Reading the interface of a minibinder against a STAS/SEC14 domain protein

The target is a STAS/SEC14 domain-containing protein from Flammeovirgaceae, or possibly one domain of it: MELSDLKKFVDYKIESNCSLLYYRWKEESVEMNEDDYKLSITFLLNLIKEHKLRNVISNQLDKKFTIGLSIQDWMANLFKAVSGIGVEKIAFIESTELMIQLSLQQSVEESMKFQDKTSVLFFKTEKDAYKWILDKKE

The starting design is a helical minibinder of 67 residues: SKERERLVRFLIRLLDEKLGLDDEEYERYKRIFEDMDDDAYEALYEAYKTNDEERLMELLAEVIERN

Structure prediction before any mutation:
């Protein structure tokens, strides 16, 4: 996957001052297949590893795809990897589309059975997600 | 299969969010979805994959009415 292809589906930034990867799915994410999704997430995971980031905000507001039922095992392994490299907090900013949000919640719930070191919470707003991420007693 | 179980879980949660199911309705619909035929399963999974909530709700109503 070319970097330009990744930027079609997701915007991301690194905020080193709070050890944070922020990423936001774009409306063009409707065009993603499962391989595009896996490659996008793997790229983001590699940024976390390279920069030794402890915090993630995943913004789902403009996300236009559901997580496929067949890849939920892959997602569980991803969450193990995320925990294993030292991620402490993941904040999901909720999709306003019910099917997309329920698909995400189900996938996260299944994945959380396999690790206990990373805290995961859902927020309706970016403001509340940042407030939790920046809590000094993490 | 795992995928079918995952779809059933998703469908009942969606209905519960849309309609507010009591415990009796929840268990009844859950059994209906667990026992649905392969044609119904494929149609529902296609609507799920394409994020087509309107089509999915139409299909769910049809499956429930048959049972």
């Amino acid at each position: 996957m070319e970097l330009s292809d990744l930027k079609k589906f997701v915007d991301y930034k690194i905020e080193s001052n709070c050890s944070l990867l922020y990423y936001r799915w774009k409306e063009e994410s409707v065009e993603m297949n499962e391989d595009d999704y896996k490659l996008s997430i793997t790229f983001l995971l590699n940024l976390i590893k390279e920069h030794k980031l402890r915090n993630v905000i995943s913004n789902q507001l403009d996300k236009k795809f559901t997580i496929g039922l067949s890849i939920q095992d892959w997602m569980a392994n991803l969450f193990k990897a995320v925990s294993g490299i030292g991620v402490e907090k993941i904040a999901f900013i909720e999709s306003t589309e019910l099917m997309i949000q329920l698909s995400l919640q189900q996938s996260v719930e299944e994945s959380m059975k396999f690790q206990d070191k990373t805290s995961v919470l859902f927020f309706k707003t970016e403001k509340d997600a940042y407030k939790w991420i920046l809590d000094k007693k993490e | 299969s795992k995928e079918r179980e995952r779809l059933v879980r998703f469908l009942i949660r969606l209905l519960d969010e849309k309609l507010g199911l009591d415990d009796e309705e929840y268990e009844r619909y859950k059994r209906i979805f667990e026992d649905m035929d392969d044609d119904a399963y494929e149609a529902l999974y296609e609507a799920y994959k394409t994020n087509d909530e309107e089509r999915l709700m139409e299909l769910l109503a049809e499956v429930i009415e048959r049972n």

The site has two neighboring parts. One is a target loop carrying K64, T66, I67, G68, L69 and S70, which leads into a helix with Q72 and D73. The other begins at target E97 and follows a helix that presents hydrophobic L98, M99, I100 and L102, polar S103 and Q106, and acidic E109 and E110.

All structures and binding effects here are predicted by computation, and none is measured in a laboratory. Each design adds mutations to the template, meaning the best binder so far, and is compared with it. Mutated positions always belong to the binder.

1. What happens when we mutate L to Y at position 56, in the binder's fourth helix? Result: Predicted affinity falls sharply. The leucine rests against target M99, whereas the tyrosine finds no lasting partner on the target. The lost contact need not be the cause, since a large aromatic ring may simply fit poorly in the space that leucine occupies. The starting design remains the template.

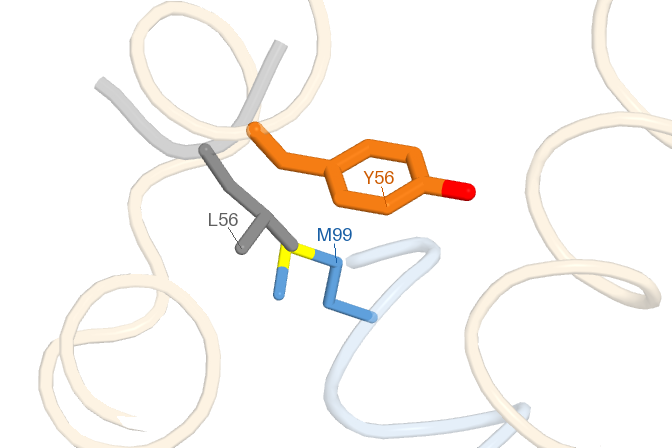
L to Y at position 56 beside target M99, with the old side chain in gray, the new one in orange and the target in blue. The close-ups each come from a single predicted structure, whose polar contacts are dashed; the text counts only contacts that most of the models share.

2. How does the first helix take L to W at position 7 together with F to Q at position 10? Result: The pair is computed to be strongly unfavorable and is discarded. In the template, binder L7 touches target L69, and binder F10 lies against target M99, L102 and S103. The mutant cannot be placed reliably on the target, so its contacts are unknown. A polar amide on a largely hydrophobic patch is a plausible problem, as is the bulk of tryptophan, but this design cannot separate them.

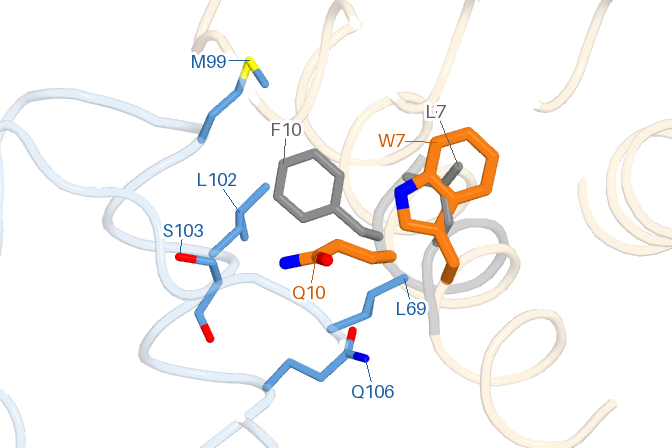
L to W at position 7 and F to Q at position 10, with target L69, M99, L102, S103 and Q106.

3. And if the only mutation is F to L at position 10? Result: Predicted affinity falls, so the phenylalanine stays. Leucine still meets target L102 and S103 and keeps the backbone hydrogen bond to target Q106, but it no longer reaches target M99. Binder Y48 also loses its backbone hydrogen bond to target T66, and binder N51 stops packing against that threonine. Hydrophobicity alone seems insufficient here, and the ring's size and shape probably matter.

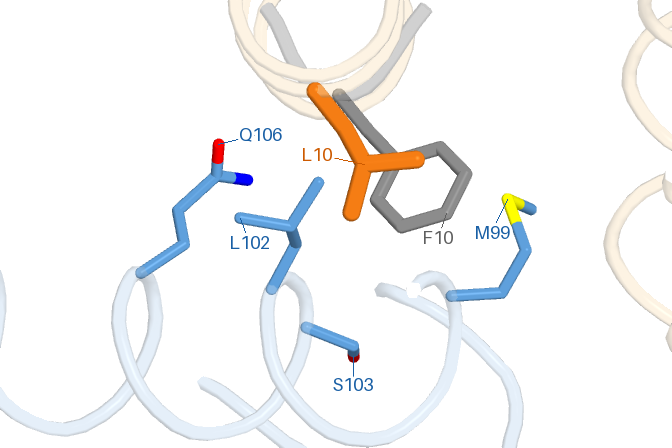
F to L at position 10, with target M99, L102, S103 and Q106.

4. What follows from F to M at position 10, combined with E to R at position 53 in the fourth helix? Result: There is a large fall in predicted affinity, and the template stands. Both original residues touch target M99, and the new design has no dependable bound arrangement to compare. Flexible methionine may be a poor substitute for a flat ring, or the charge reversal may disturb its surroundings. Neither mutation can be blamed alone.

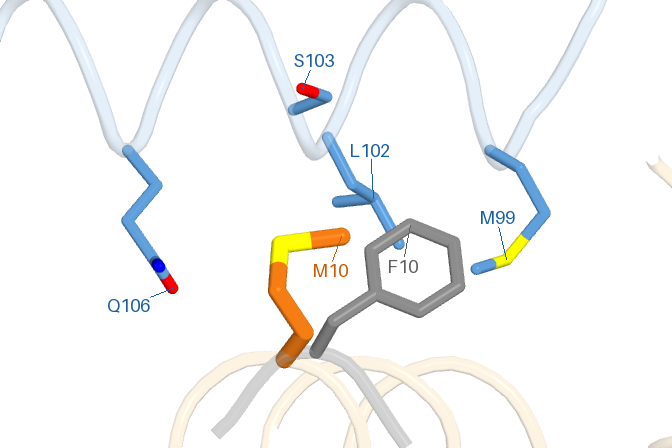
F to M at position 10, shown against target M99, L102, S103 and Q106.

5. Suppose we mutate Y to F at position 48, in the third helix, and E to N at position 53? Result: This design is computed to be highly unfavorable and is set aside. Binder Y48 hydrogen bonds to target S103, to the backbone of target I67 and, through its own backbone, to target T66. Phenylalanine packs in much the same place but makes none of these bonds, and binder N51 loses its packing against target T66 and I100. Since binder N53 still touches target M99, the missing hydroxyl is the likelier cause, although it is not tested alone.

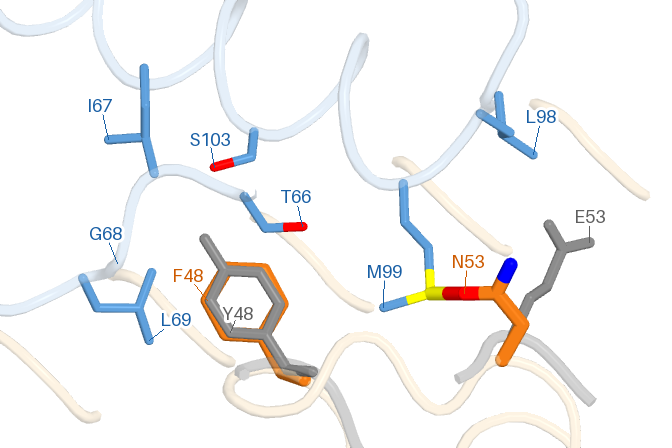
Y to F at position 48 and E to N at position 53, with target T66 through L69, L98, M99 and S103.

6. What does R to L at position 13, in the first helix, do? Result: Predicted affinity falls, and the arginine is retained. Binder R13 forms a salt bridge with target E109, while leucine only grazes target L102 and Q106. The backbone hydrogen bonds from binder F10 to target Q106 and from binder Y48 to target T66 also disappear. A long, positive side chain appears to suit this acidic end of the target helix.

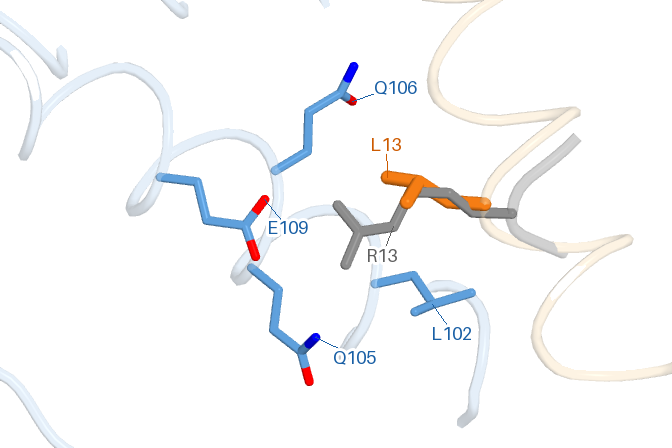
R to L at position 13, with target L102, Q105, Q106 and E109.

7. How about K to I at position 2, near the binder's amino terminus, with L to G at position 56? Result: Predicted affinity is about the same, so the template is unchanged. The salt bridge from binder K2 to target D73 goes, as does the contact of binder L56 with target M99, and neither new residue engages the target steadily. Unless the two effects cancel, both contacts are dispensable. That suggests the tyrosine in design 1 suffers from its own bulk or polarity.

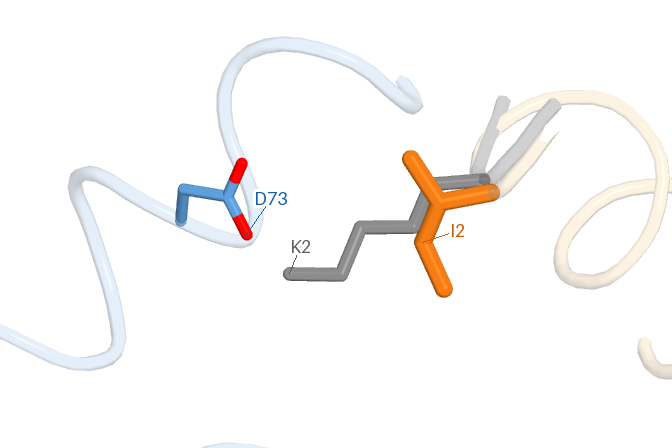
K to I at position 2, with target D73.

8. Where does E to F at position 17, late in the first helix, take us? Result: The mutation is computed to be roughly neutral and is not carried forward. Glutamate lies against target L98 and L102, whereas phenylalanine touches only the former. Elsewhere, binder R13 gains packing against target Q106. Although these target leucines are hydrophobic, the carbon stem of a charged side chain seems to serve them as well as a ring does.

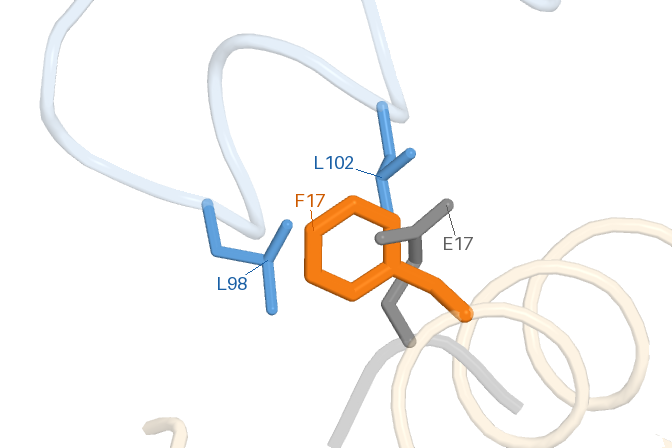
E to F at position 17, with target L98 and L102.

9. What do you expect from E to Q at position 3 and L to F at position 7, a helical turn apart? Result: Predicted affinity hardly moves, and we keep the template. Binder Q3 meets target L69 and S70 as the glutamate does, and binder F7 takes over the contact with target L69. Binder Y45 gains a hydrogen bond to the backbone of target L69, while binder R6 loses its bond to target Q72. This stretch seems to tolerate some change in charge and size.

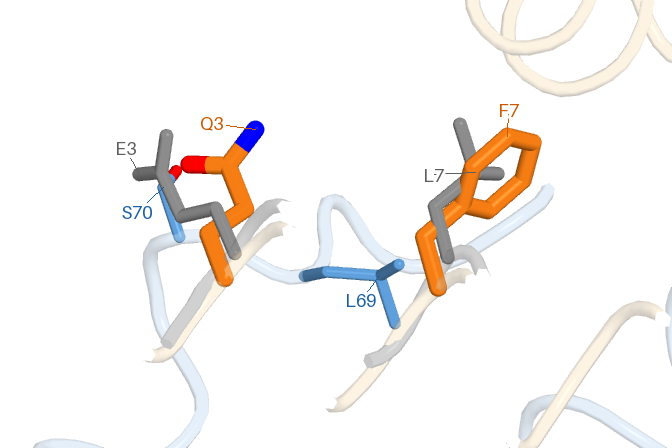
E to Q at position 3 and L to F at position 7, with target L69 and S70.

10. What is the effect of R to N at position 6, in the first helix, with D to Y at position 52, in the loop after the third? Result: The combination is computed to be unfavorable and is dropped. Asparagine keeps contact with target L69, Q72 and Q106, but gives up the arginine's salt bridges to target D73 and E110 and its hydrogen bond to the target L69 backbone. Binder R9 and R13 gain packing against target E110 and Q106, respectively. Position 52 only brushes target M99 in either form. It is tempting to blame the lost salt bridges, but either new side chain could carry a cost of its own.

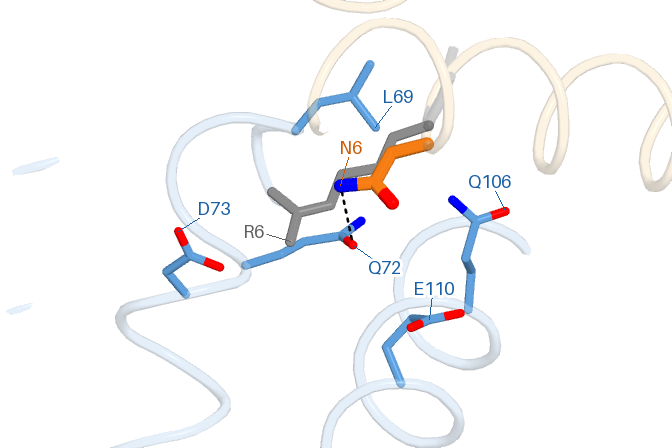
R to N at position 6, with target L69, Q72, D73, Q106 and E110.

11. How does the binder respond to F to K at position 10? Result: Predicted affinity falls steeply, and the template keeps F10. No trustworthy bound structure emerges for the mutant. Lysine would bring a charge to where the ring covers target M99 and L102, and burying an unpaired charge is generally costly. Together with design 3, this points to a position that needs a large, flat, nonpolar side chain.

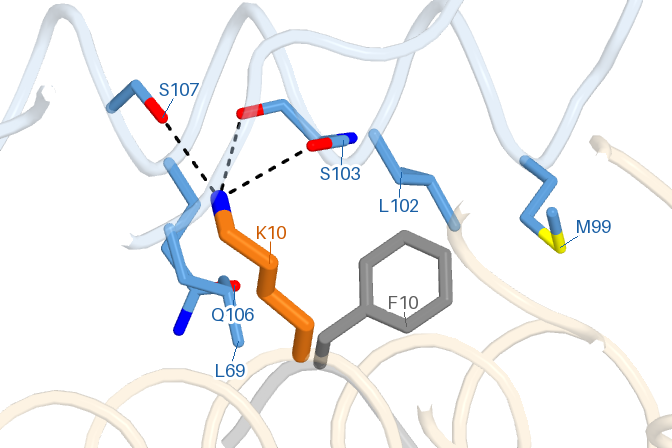
F to K at position 10, with target L69, M99, L102, S103, Q106 and S107.

12. What comes of K to E at position 49, in the third helix? Result: Predicted affinity rises, and this design becomes the template. Lysine makes only glancing contact with target T66, and glutamate is similarly light on target T66, G68 and L69. No new salt bridge or hydrogen bond appears, so the contacts do not explain the gain well. The charge reversal might help the neighboring binder Y48 settle against the target loop.

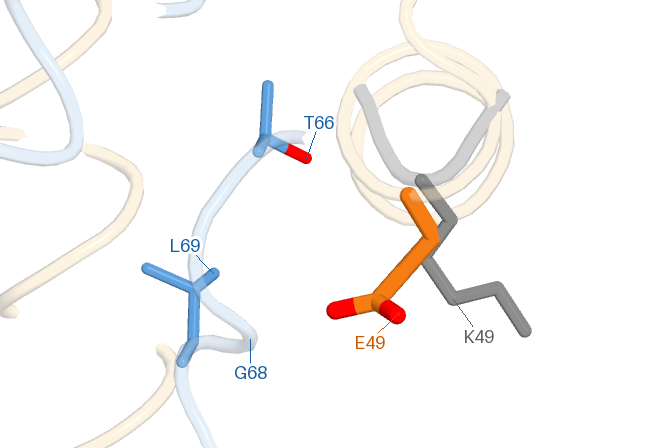
K to E at position 49, with target T66, G68 and L69.

13. Now what about E to K at position 49, along with D to E at position 52? Result: These mutations are computed to be unfavorable, so E49 and D52 stay. The restored lysine skims only target T66, and position 52 remains at the fringe of target M99. Binder L14 loses its packing against target M99, and binder Y48 loses its packing against target T66 and I67. This agrees with a preference for glutamate at position 49, though the second mutation may contribute.

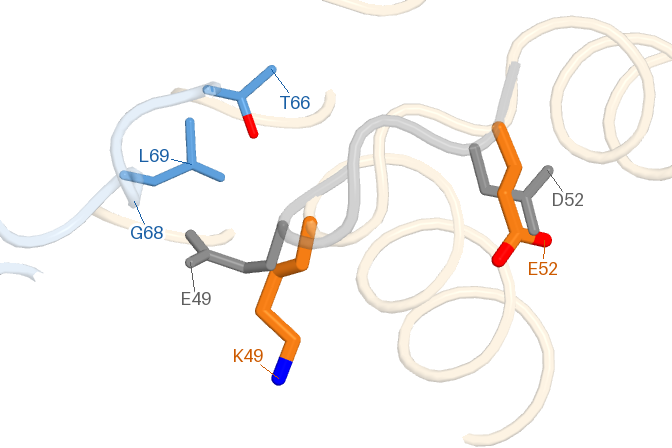
E to K at position 49 and D to E at position 52, with target T66, G68 and L69.

14. What if the first helix receives both R to K at position 9 and E to K at position 17? Result: The pair is computed to be favorable, and both lysines join E49 in the template. Binder K9 keeps the packing against target Q106 but lacks the arginine's salt bridge to target E110. Binder K17 lies on target L98 and L102 just as the glutamate does. The contacts offer no clear reason for the gain. A more positive helix may suit the acidic site, but neither mutation is isolated.

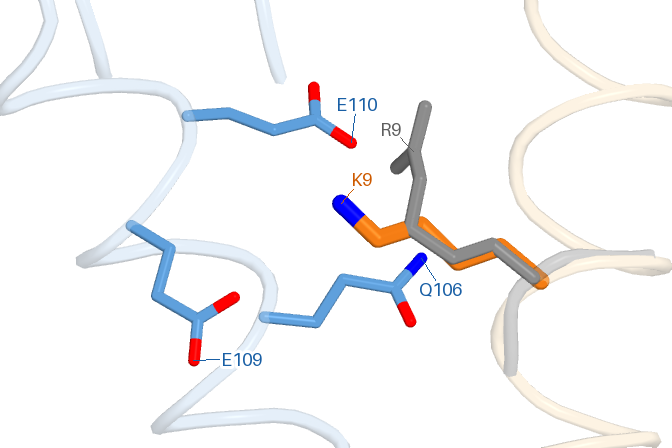
R to K at position 9, with target Q106, E109 and E110.

15. How does E to P at position 3 fare? Result: No clear change in predicted affinity follows, and the template holds. Glutamate sits against target L69 and S70, which proline scarcely reaches, while binder R6 gains packing against target L69. Proline is often tolerated in the first turn of a helix, and this result, like design 9, suggests an undemanding position.

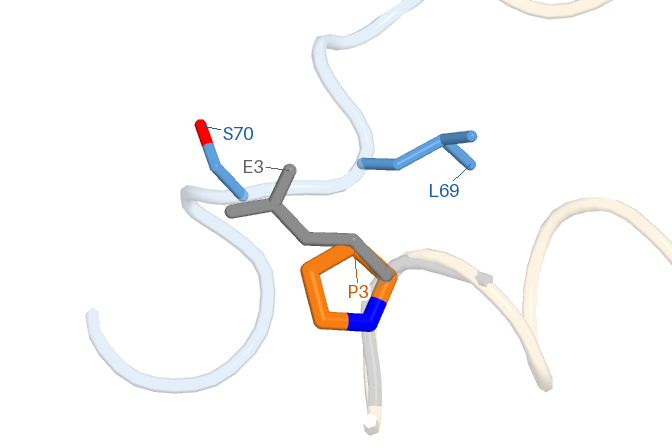
E to P at position 3, with target L69 and S70.

16. What happens with R to S at position 6? Result: Predicted affinity stays about level, and the mutation is not adopted. Serine preserves the backbone hydrogen bond to target Q106 but loses the arginine's contacts with target L69 and Q72 and its salt bridges to target D73 and E110. Binder K9 now pairs with target E110, which may compensate. Arginine is therefore replaceable in this template, a caution against attributing design 10 simply to its loss.

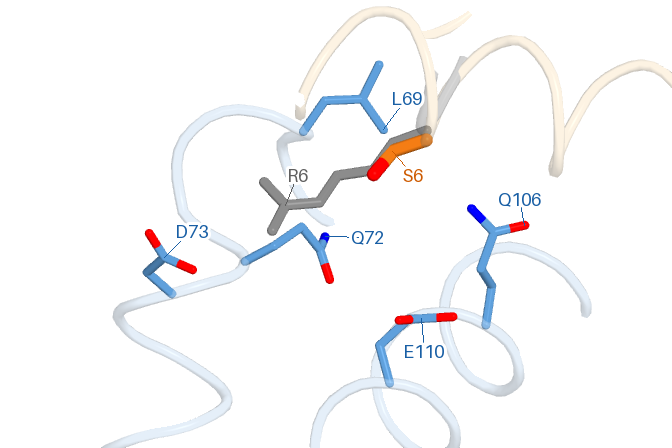
R to S at position 6, with target L69, Q72, D73, Q106 and E110.

The best binder overall is design 14, which carries R to K at position 9, E to K at position 17 and K to E at position 49. Its predicted affinity is far above that of the start, and its interface is modelled with confidence. Its sequence is: SKERERLVKFLIRLLDKKLGLDDEEYERYKRIFEDMDDDAYEALYEAYETNDEERLMELLAEVIERN

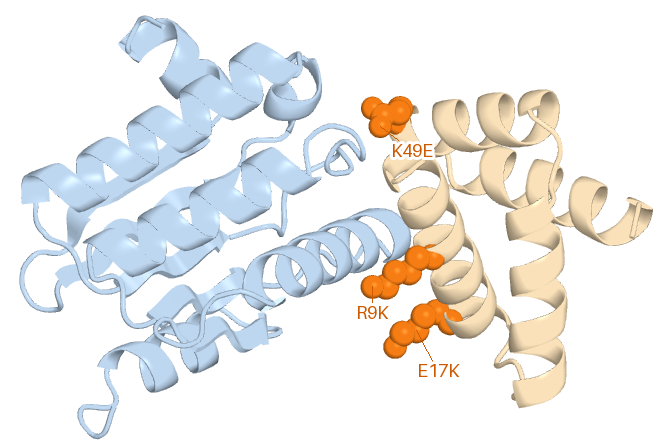
The whole final complex, with the target in pale blue, the binder in pale orange and the mutated side chains K9, K17 and E49 as orange spheres.

So what does this target want from a binder? The predictions favor an interface built around two aromatic residues. Phenylalanine at position 10 covers target M99, L102 and S103. Tyrosine at position 48 packs against the target loop and hydrogen bonds to target I67 and S103, although the evidence for it comes from a paired mutation. Around them, binder L7 and Y45 meet target L69, binder L14 covers target L98, M99 and L102, and binder N51 hydrogen bonds to target K64 and E97.

At the edges, the predictions favor arginine at position 13 opposite target E109, glutamate at position 49, and lysines at positions 9 and 17 taken together. Positions 2 and 3 appear permissive, and position 6 accepts serine in a template with K9. The predictions argue against a smaller, polar or charged residue at position 10, leucine at position 13, tyrosine at position 56 and, probably, removal of the hydroxyl at position 48.